The target was an S24 family peptidase from Lactobacillus.

Target sequence: MTRKVTTIRFSGHEMEPEIMPGDTLYIEDNKHVKPGDIVITTTDDEPLVIGHYFKVNRKDVLFPSNPAYGPCILKNGEIERIIGKVIGLARSLRTEDKQHEPN

Starting antibody Fv: VH: QVQLVQSGAEVKKPGASVKVSCKASGYTFGPYFINWVRQAPGQGLEWMGWIFPFNGGTNYAQKVQGRVTMTADTSTSTAYMDLRSLRSDDTAVYYCARLEYWDEDEDLSSEGVWGQGTTVTVSS VL: DIVMTQTPLSLSVTPGQPASISCKSSQSLLDSDGYNYLYWYLQKPGQPPQLLIYEASNRASGVPDRFSGSGSGTDFTLKISRVEAEDVGIYYCMQFLSFNPTFGQGTKVEIK

Predicted starting complex, target first:
């Protein structure tokens, strides 16, 4: 059965340089996560959290790609509420638009 | 077996720097913190900081902030701790440690593994 | 930082007698997953610390039955039912609730 794929435009910096602000993320509605998958979820504290999934010391943990950001330890039950897995991205290469953007 | 093997003892003068290595084996290196902990002669354990090898992220104890750099090379499964501007009160045994533990059978039980320690002596 | 307080700081025990070490944390180590993130280590003379007890009450592999951990939340106890000569060293409690661990001051255990 083909899983639903949705898109979001990512605006955060926590996944740099792997995922950049302005990238369109392709998200598969799939709650069966494996170590290393890029997962998007909601938590009690944050409406959108993204990172590479690992289970560390009994905890489900999302690790951002950007070293300036720390890992997000998911509370009990939060992993069951994932939005989905990032399976692809699209990025604009139009440098002209960026050069004309406001200061 | 899960192991952390550290570089050998160092003798340094005040103002110098030291770089201690910690080679990991027997587990997937990236998604586990490497903690650095030191112990001055006759004293307790003092946490210095951690590195997360997956993304290179670090967090340092306030006492050593500004003098320490922790790095990791995932291709060799090796973590490094570089302590600069050494003082006599930096004389200690320096440990690297993996402190995460779980009881699942997909990996070894008792994952709280410590390196053997590296003695750093700072004297004039 | 979560402050870990051990008592006593030193303990002199007749061989074969019990010993008990208390560890108190400045905040609860019982997480929403139902586990206490409290660990006990023994550092024998000249050696790195070795894990004895994980998650407050579970013995690590190869640790003798005479060691037991108990407690929950902020109050924890390590017990040695019958102290042997090989049990000499410094015992530390450690919290690892988050990724910034903190240690108790240590309890030195000696044989009388």
């Amino acid at each position: 059965m083909t899983r639903k794929v949705t898109t979001i435009r990512f605006s955060g910096h926590e996944m740099e340089p792997e995922i950049m602000p302005g990238d369109t993320l392709y998200i598969e509605d799939n709650k069966h996560v494996k170590p290393g998958d890029i997962v998007i979820t909601t938590t009690d504290d944050e409406p959108l959290v993204i990172g590479h999934y690992f289970k560390v010391n009994r905890k489900d943990v999302l690790f951002p790609s950007n070293p300036a950001y720390g890992p997000c330890i998911l509370k009990n039950g939060e992993i069951e509420r994932i939005i989905g897995k990032v399976i692809g991205l699209a990025r604009s290469l139009r440098t002209e638009d960026k050069q004309h953007e406001p200061n | 077996q899960v192991q952390l093997v550290q570089s050998g003892a160092e003798v340094k003068k005040p103002g110098a720097s030291v770089k201690v290595s910690c080679k990991a084996s027997g587990y997937t290196f990236g998604p586990y913190f490497i903690n650095w902990v030191r112990q001055a002669p006759g004293q307790g354990l003092e946490w210095m900081g951690w590195i997360f090898p997956f993304n290179g992220g670090t967090n340092y104890a306030q006492k050593v902030q500004g003098r320490v750099t922790m790095t990791a090379d995932t291709s060799t499964s090796t973590a490094y701790m570089d302590l600069r501007s050494l003082r006599s009160d930096d004389t200690a045994v320096y440990y690297c440690a993996r402190l995460e533990y779980w009881d699942e059978d997909e990996d070894l039980s008792s994952e709280g593994v410590w390196g053997q320690g590296t003695t750093v002596t700072v004297s004039s | 930082d979560i402050v870990m307080t051990q008592t006593p700081l030193s303990l002199s025990v007749t061989p074969g007698q019990p010993a008990s070490i208390s560890c108190k944390s400045s905040q609860s180590l019982l997480d929403s997953d139902g586990y206490n993130y409290l660990y006990w280590y023994l550092q024998k003379p000249g050696q790195p610390p070795q894990l004895l007890i994980y998650e407050a009450s579970n013995r690590a592999s190869g640790v003798p039955d005479r060691f037991s951990g108990s407690g929950s939340g902020t109050d924890f106890t390590l017990k040695i039912s019958r102290v042997e000569a090989e049990d000499v060293g410094i015992y530390y409690c450690m919290q690892f609730l988050s990724f910034n661990p903190t240690f108790g001051q240590g309890t030195k255990v000696e044989i009388k």

All structures and binding outcomes here were computed, not measured, so they may be mistaken.

Round 1 combined H:P31Y, H:G57W and L:F99I (H: and L: mark the heavy and light chains, target residues have no prefix, and each chain is numbered sequentially). Originally, H:P31 rested on F54, H:G57 grazed P67, and L:F99 lay against V61, P71 and I73. The variant showed essentially unchanged predicted binding, so the starting design remained the incumbent. H:Y31 reached P35 as well as F54, and H:W57 covered F63, P67, G70 and P71. However, L:I99 kept only P71, and H:N55 lost its hydrogen bond to the P64 backbone. Gains and losses may have cancelled.

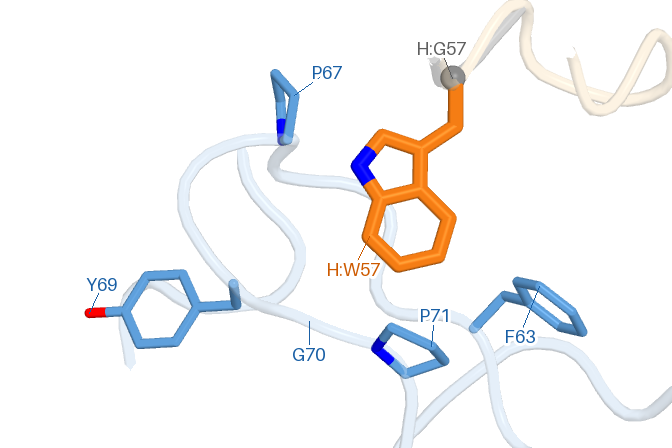
H:G57W near F63, P67, Y69, G70 and P71, with the old binder overlaid on the new pose, the old side chain gray, the new one orange and target residues blue. These views use one predicted model apiece and draw its polar contacts as dashes; the text follows the consensus of the predictions, so the two can differ.

Round 2 tried H:N55S in CDR-H2, where the asparagine hydrogen-bonded to the P64 backbone and leaned on S65 and P67. Against the incumbent, the variant tied on predicted affinity and was dropped. Serine only skimmed that loop, while H:W50 picked up P71. Either the hydrogen bond was worth little or the new contact compensated.

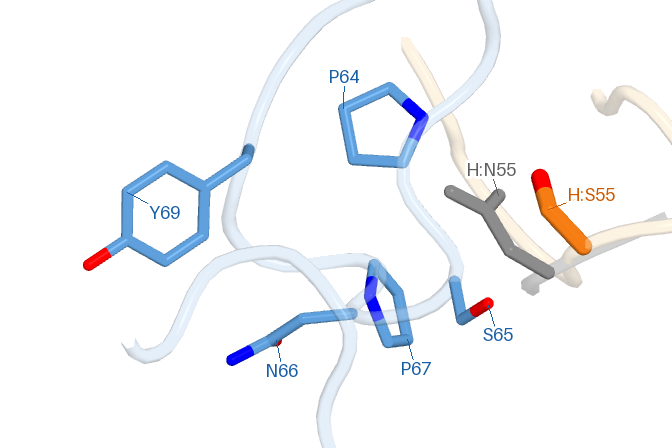
H:N55S beside target residues P64 to P67 and Y69.

Round 3 made the replacement L:S32T, at a CDR-L1 serine that just brushed N76. The modelled complex was likely no different in strength from the incumbent's. Threonine made the same marginal contact, so its extra methyl group probably found nothing to bury against.

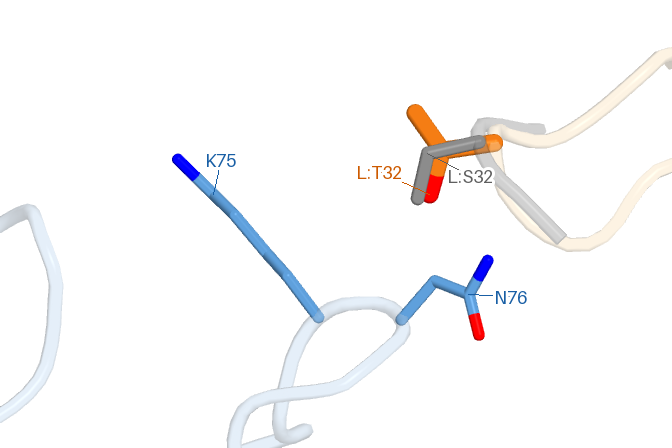
L:S32T with target residues K75 and N76.

Round 4 tested L:Y35V, also in CDR-L1, where the tyrosine lay along R58 and hydrogen-bonded to it. Predicted binding by the variant resembled that of the incumbent, which stayed. Valine kept the packing without the hydrogen bond, suggesting that the hydroxyl was dispensable.

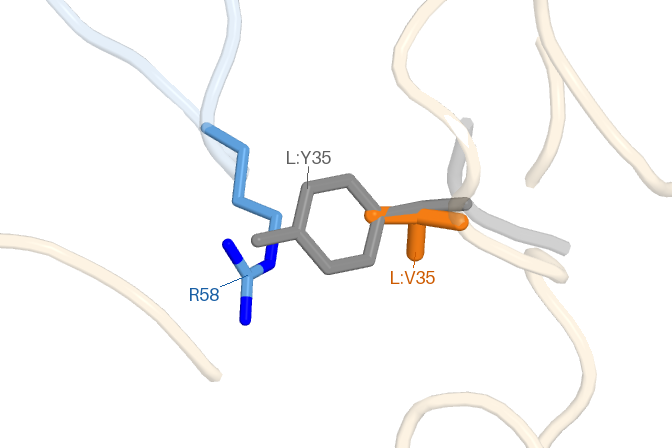
L:Y35V next to the target's R58.

Round 5 brought together H:N55H, H:E100K and L:F99M. H:N55 had held the P64 backbone, H:E100 in CDR-H3 had sat against V56 and N57, and L:F99 had covered V61, P71 and I73. The computed call for this trio was that binding went sharply down. None of the new residues could be placed reliably. A lysine in place of glutamate might be unwelcome near the positive R58 and K59, but no single replacement could be blamed.

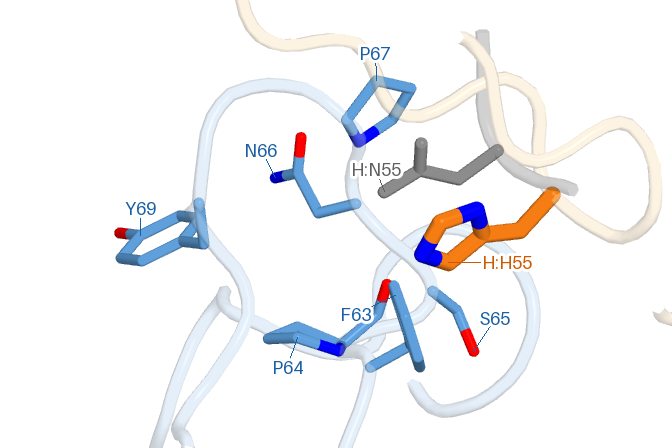
H:N55H among target residues F63 to P67 and Y69.

Round 6 combined H:Y32E, H:D103P and L:S32K. H:D103 had formed a salt bridge with R58, while H:Y32 only grazed K55 and V56, as L:S32 did N76. The variant showed reduced predicted binding and was discarded. Its pose was too uncertain to read contacts from. Proline cannot form that salt bridge and could have strained CDR-H3, although either new charge might also have contributed.

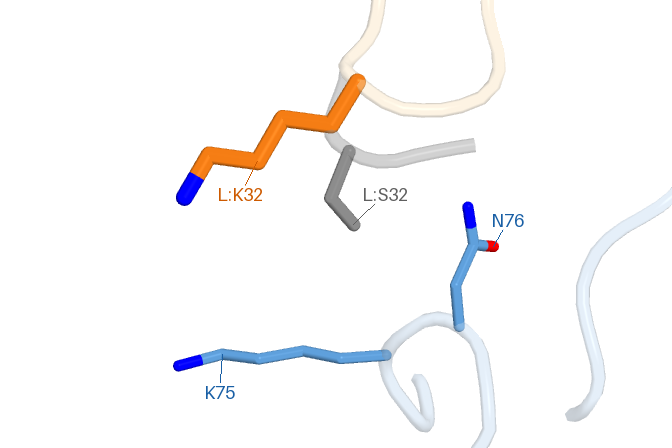
L:S32K alongside K75 and N76 of the target.

Round 7 tried L:Y39W, at a CDR-L1 tyrosine that hydrogen-bonded to N57. Against the incumbent, still the starting design, it tied on computed affinity. Tryptophan made no lasting contact with the target, so that hydrogen bond appeared expendable, at least with a large aromatic residue in place.

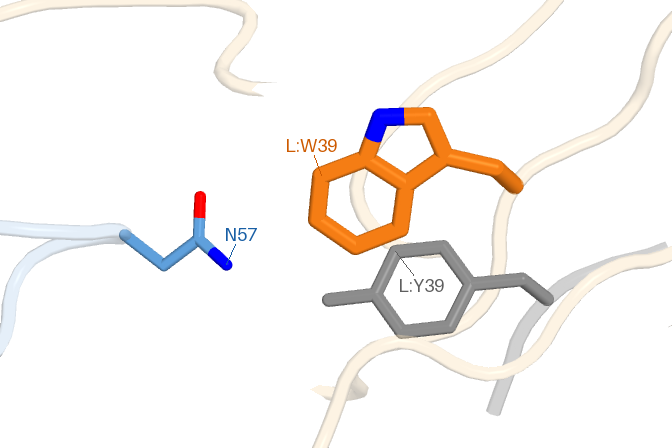
L:Y39W and the target's N57.

Round 8 tested L:F99Y in CDR-L3, where the phenylalanine lay on V61, P71 and I73. The modelled complex was likely looser than the incumbent's, and no dependable pose emerged. Those target side chains are all nonpolar, so the added hydroxyl may have crowded the patch or been buried without a partner.

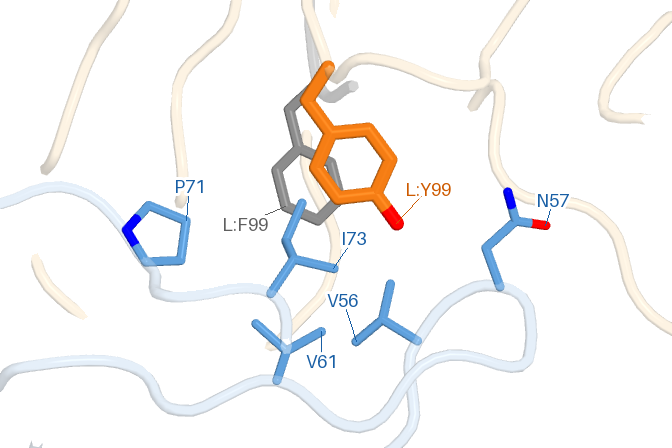
L:F99Y with target residues V56, N57, V61, P71 and I73.

Round 9 made the replacement L:F99N, removing the same ring from V61, P71 and I73. Predicted binding by this variant trailed that of the incumbent. Its contacts were again uncertain, but a small polar amide is a poor match for hydrocarbon side chains. Together with the tyrosine result, this suggested that the site disfavored polar groups.

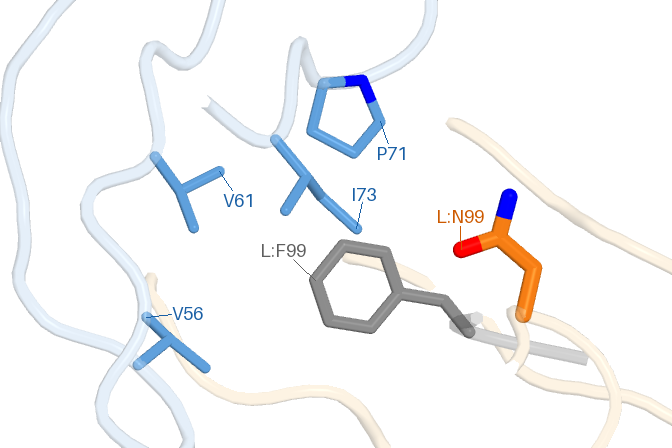
L:F99N with target residues V56, V61, P71 and I73.

Round 10 tried H:P31I, at the CDR-H1 proline resting on F54. The variant showed about the same predicted binding and was not kept. Isoleucine also rested on F54, while L:F99 lost touch with P71. Proline, isoleucine and the earlier tyrosine all reached F54, so this contact seemed undemanding about shape.

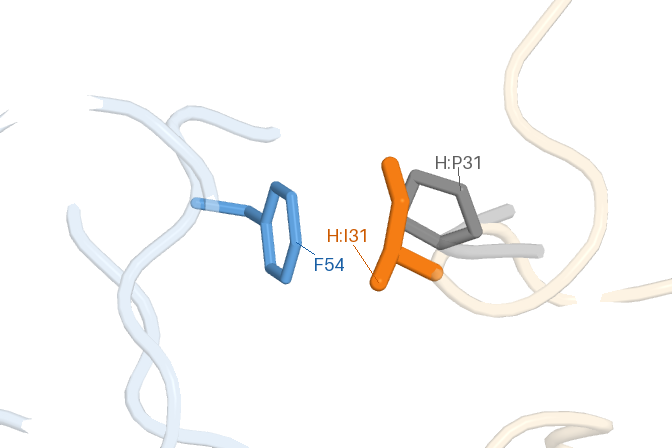
H:P31I beside the target's F54.

Round 11 tested H:F33L, at a CDR-H1 phenylalanine that pressed against F63. The variant won on predicted affinity and became the new incumbent. Leucine touched V56 instead, H:W50 met P71, and H:W102 met N57. H:E100 gained a hydrogen bond to the N57 backbone, while the H:Y101 backbone lost its bond to N57 and L:F99 left P71. The smaller side chain plausibly let the surrounding loops settle into a better fit.

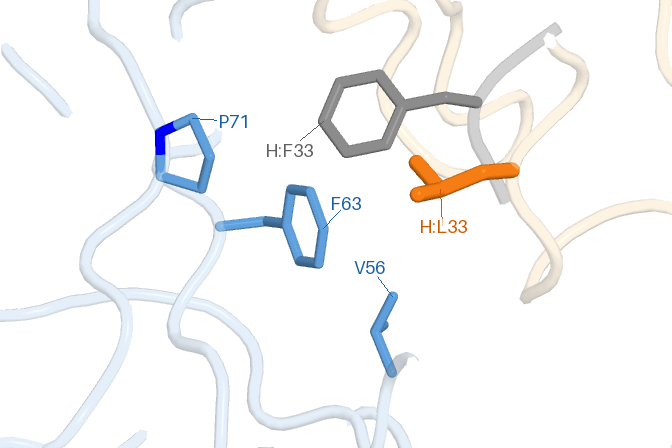
H:F33L with target residues V56, F63 and P71.

Round 12 added L:Y39I to the H:F33L design, in which the tyrosine made only glancing contact with N57. The modelled complex was likely far looser than the incumbent's, and isoleucine had no trustworthy placement. Losing such a faint contact could hardly explain this. Since tryptophan had been tolerated in the starting design, an aromatic ring here may have supported the antibody's own loops or chain pairing.

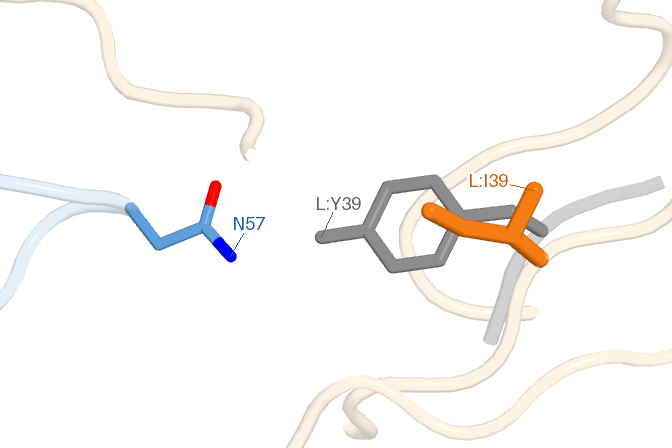
L:Y39I near N57 of the target.

Round 13 tried L:F99L, again on the H:F33L design, where the phenylalanine touched V56, K59, V61 and I73. Predicted binding surpassed that of the incumbent, and the replacement was carried forward. Leucine retained only I73, so the contacts did not explain the gain. It may have fitted more easily while remaining nonpolar. Isoleucine and methionine had appeared only alongside other replacements, which left their own merits unknown.

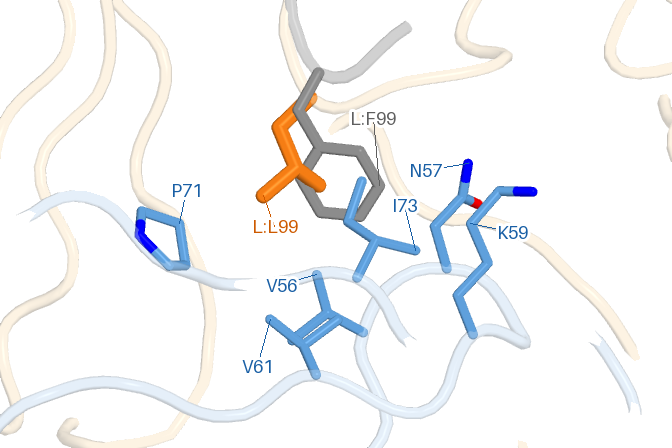
L:F99L among target residues V56, N57, K59, V61, P71 and I73.

Round 14 made the replacement H:G57R, at the CDR-H2 glycine that just reached P67. The computed call was that binding went down, so the design with H:F33L and L:F99L stayed. Arginine lay on F63 and hydrogen-bonded to the backbones of P64 and Y69, and L:S32 gained hydrogen bonding with N76. Meanwhile, H:P31 came off F54, H:F54 came off the target's H52, and H:N55 lost its bond to P64. The lost packing and the cost of confining a flexible, charged side chain may have outweighed the additions. Tryptophan here had also added contacts without a net gain, though in a combined variant.

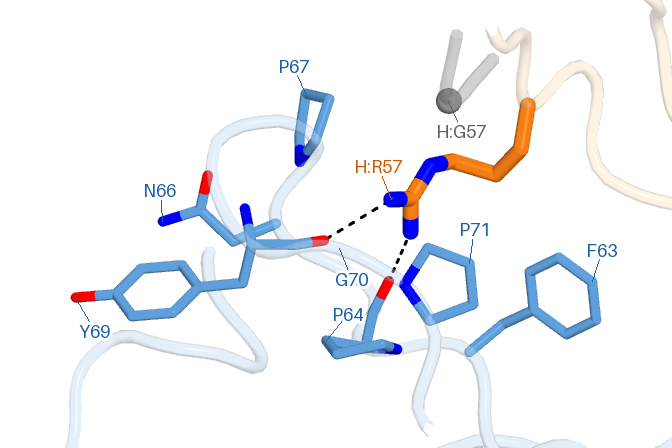
H:G57R with target residues including F63, P64, P67, Y69 and P71.

Round 15 combined H:W102F and H:E111Y in CDR-H3 with L:F96Y in CDR-L3. H:W102 had lain against N57 and R58, H:E111 had no persistent target contact, and L:F96 had touched N57 and bonded to it through its own backbone. The variant showed improved predicted binding and became the incumbent. H:F102 only grazed N57, H:Y111 still lacked a steady contact, and L:Y96 behaved like its predecessor. Elsewhere, the H:Y101 backbone regained its bond to N57 as H:E100 lost its own, and L:L99 reached V56 as H:L33 left it. The benefit may have come indirectly from loop adjustment, and no one replacement could be credited.

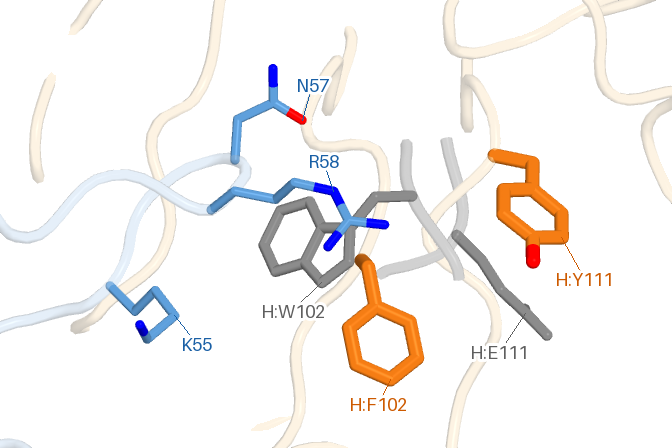
H:W102F and H:E111Y with target residues K55, N57 and R58.

The best design overall therefore carried H:F33L, H:W102F, H:E111Y, L:F96Y and L:F99L. It was predicted to bind far better than the starting design, with a confidently modelled interface.

Final sequence: VH: QVQLVQSGAEVKKPGASVKVSCKASGYTFGPYLINWVRQAPGQGLEWMGWIFPFNGGTNYAQKVQGRVTMTADTSTSTAYMDLRSLRSDDTAVYYCARLEYFDEDEDLSSYGVWGQGTTVTVSS VL: DIVMTQTPLSLSVTPGQPASISCKSSQSLLDSDGYNYLYWYLQKPGQPPQLLIYEASNRASGVPDRFSGSGSGTDFTLKISRVEAEDVGIYYCMQYLSLNPTFGQGTKVEIK

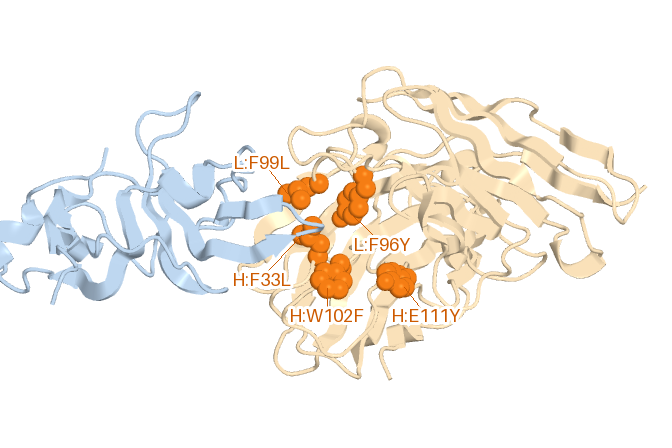
The whole final complex, with the target pale blue, the binder pale orange and side chains that differ from the start as orange spheres.

The predictions favored a binder that surrounded the target's N57, R58 and K59 with acidic residues and tyrosines. L:E55 formed a salt bridge with R58, as L:D31 did with K59, while L:Y35, L:Y37 and H:Y101 supplied packing. N57 hydrogen-bonded to L:Y39 and to the backbones of H:Y101 and L:Y96. The neighboring, largely nonpolar surface took rings and hydrocarbon side chains: H:P31, H:F52 and H:F54 together covered the target's H52, F54 and F63, H:W50 met P71, and L:L99 lay on V56, P71 and I73.

The clearest predicted preferences were for leucine over phenylalanine at H:33 and L:99, with H:F102, H:Y111 and L:Y96 supported only as a set. The predictions argued against polar groups at L:99, isoleucine in place of an aromatic ring at L:39, and arginine at H:57. More tentatively, they favored keeping the acidic H:E100 and H:D103. Extra contacts alone were a poor guide, since compact side chains at H:33 and L:99 did more for predicted binding than a far-reaching one at H:57.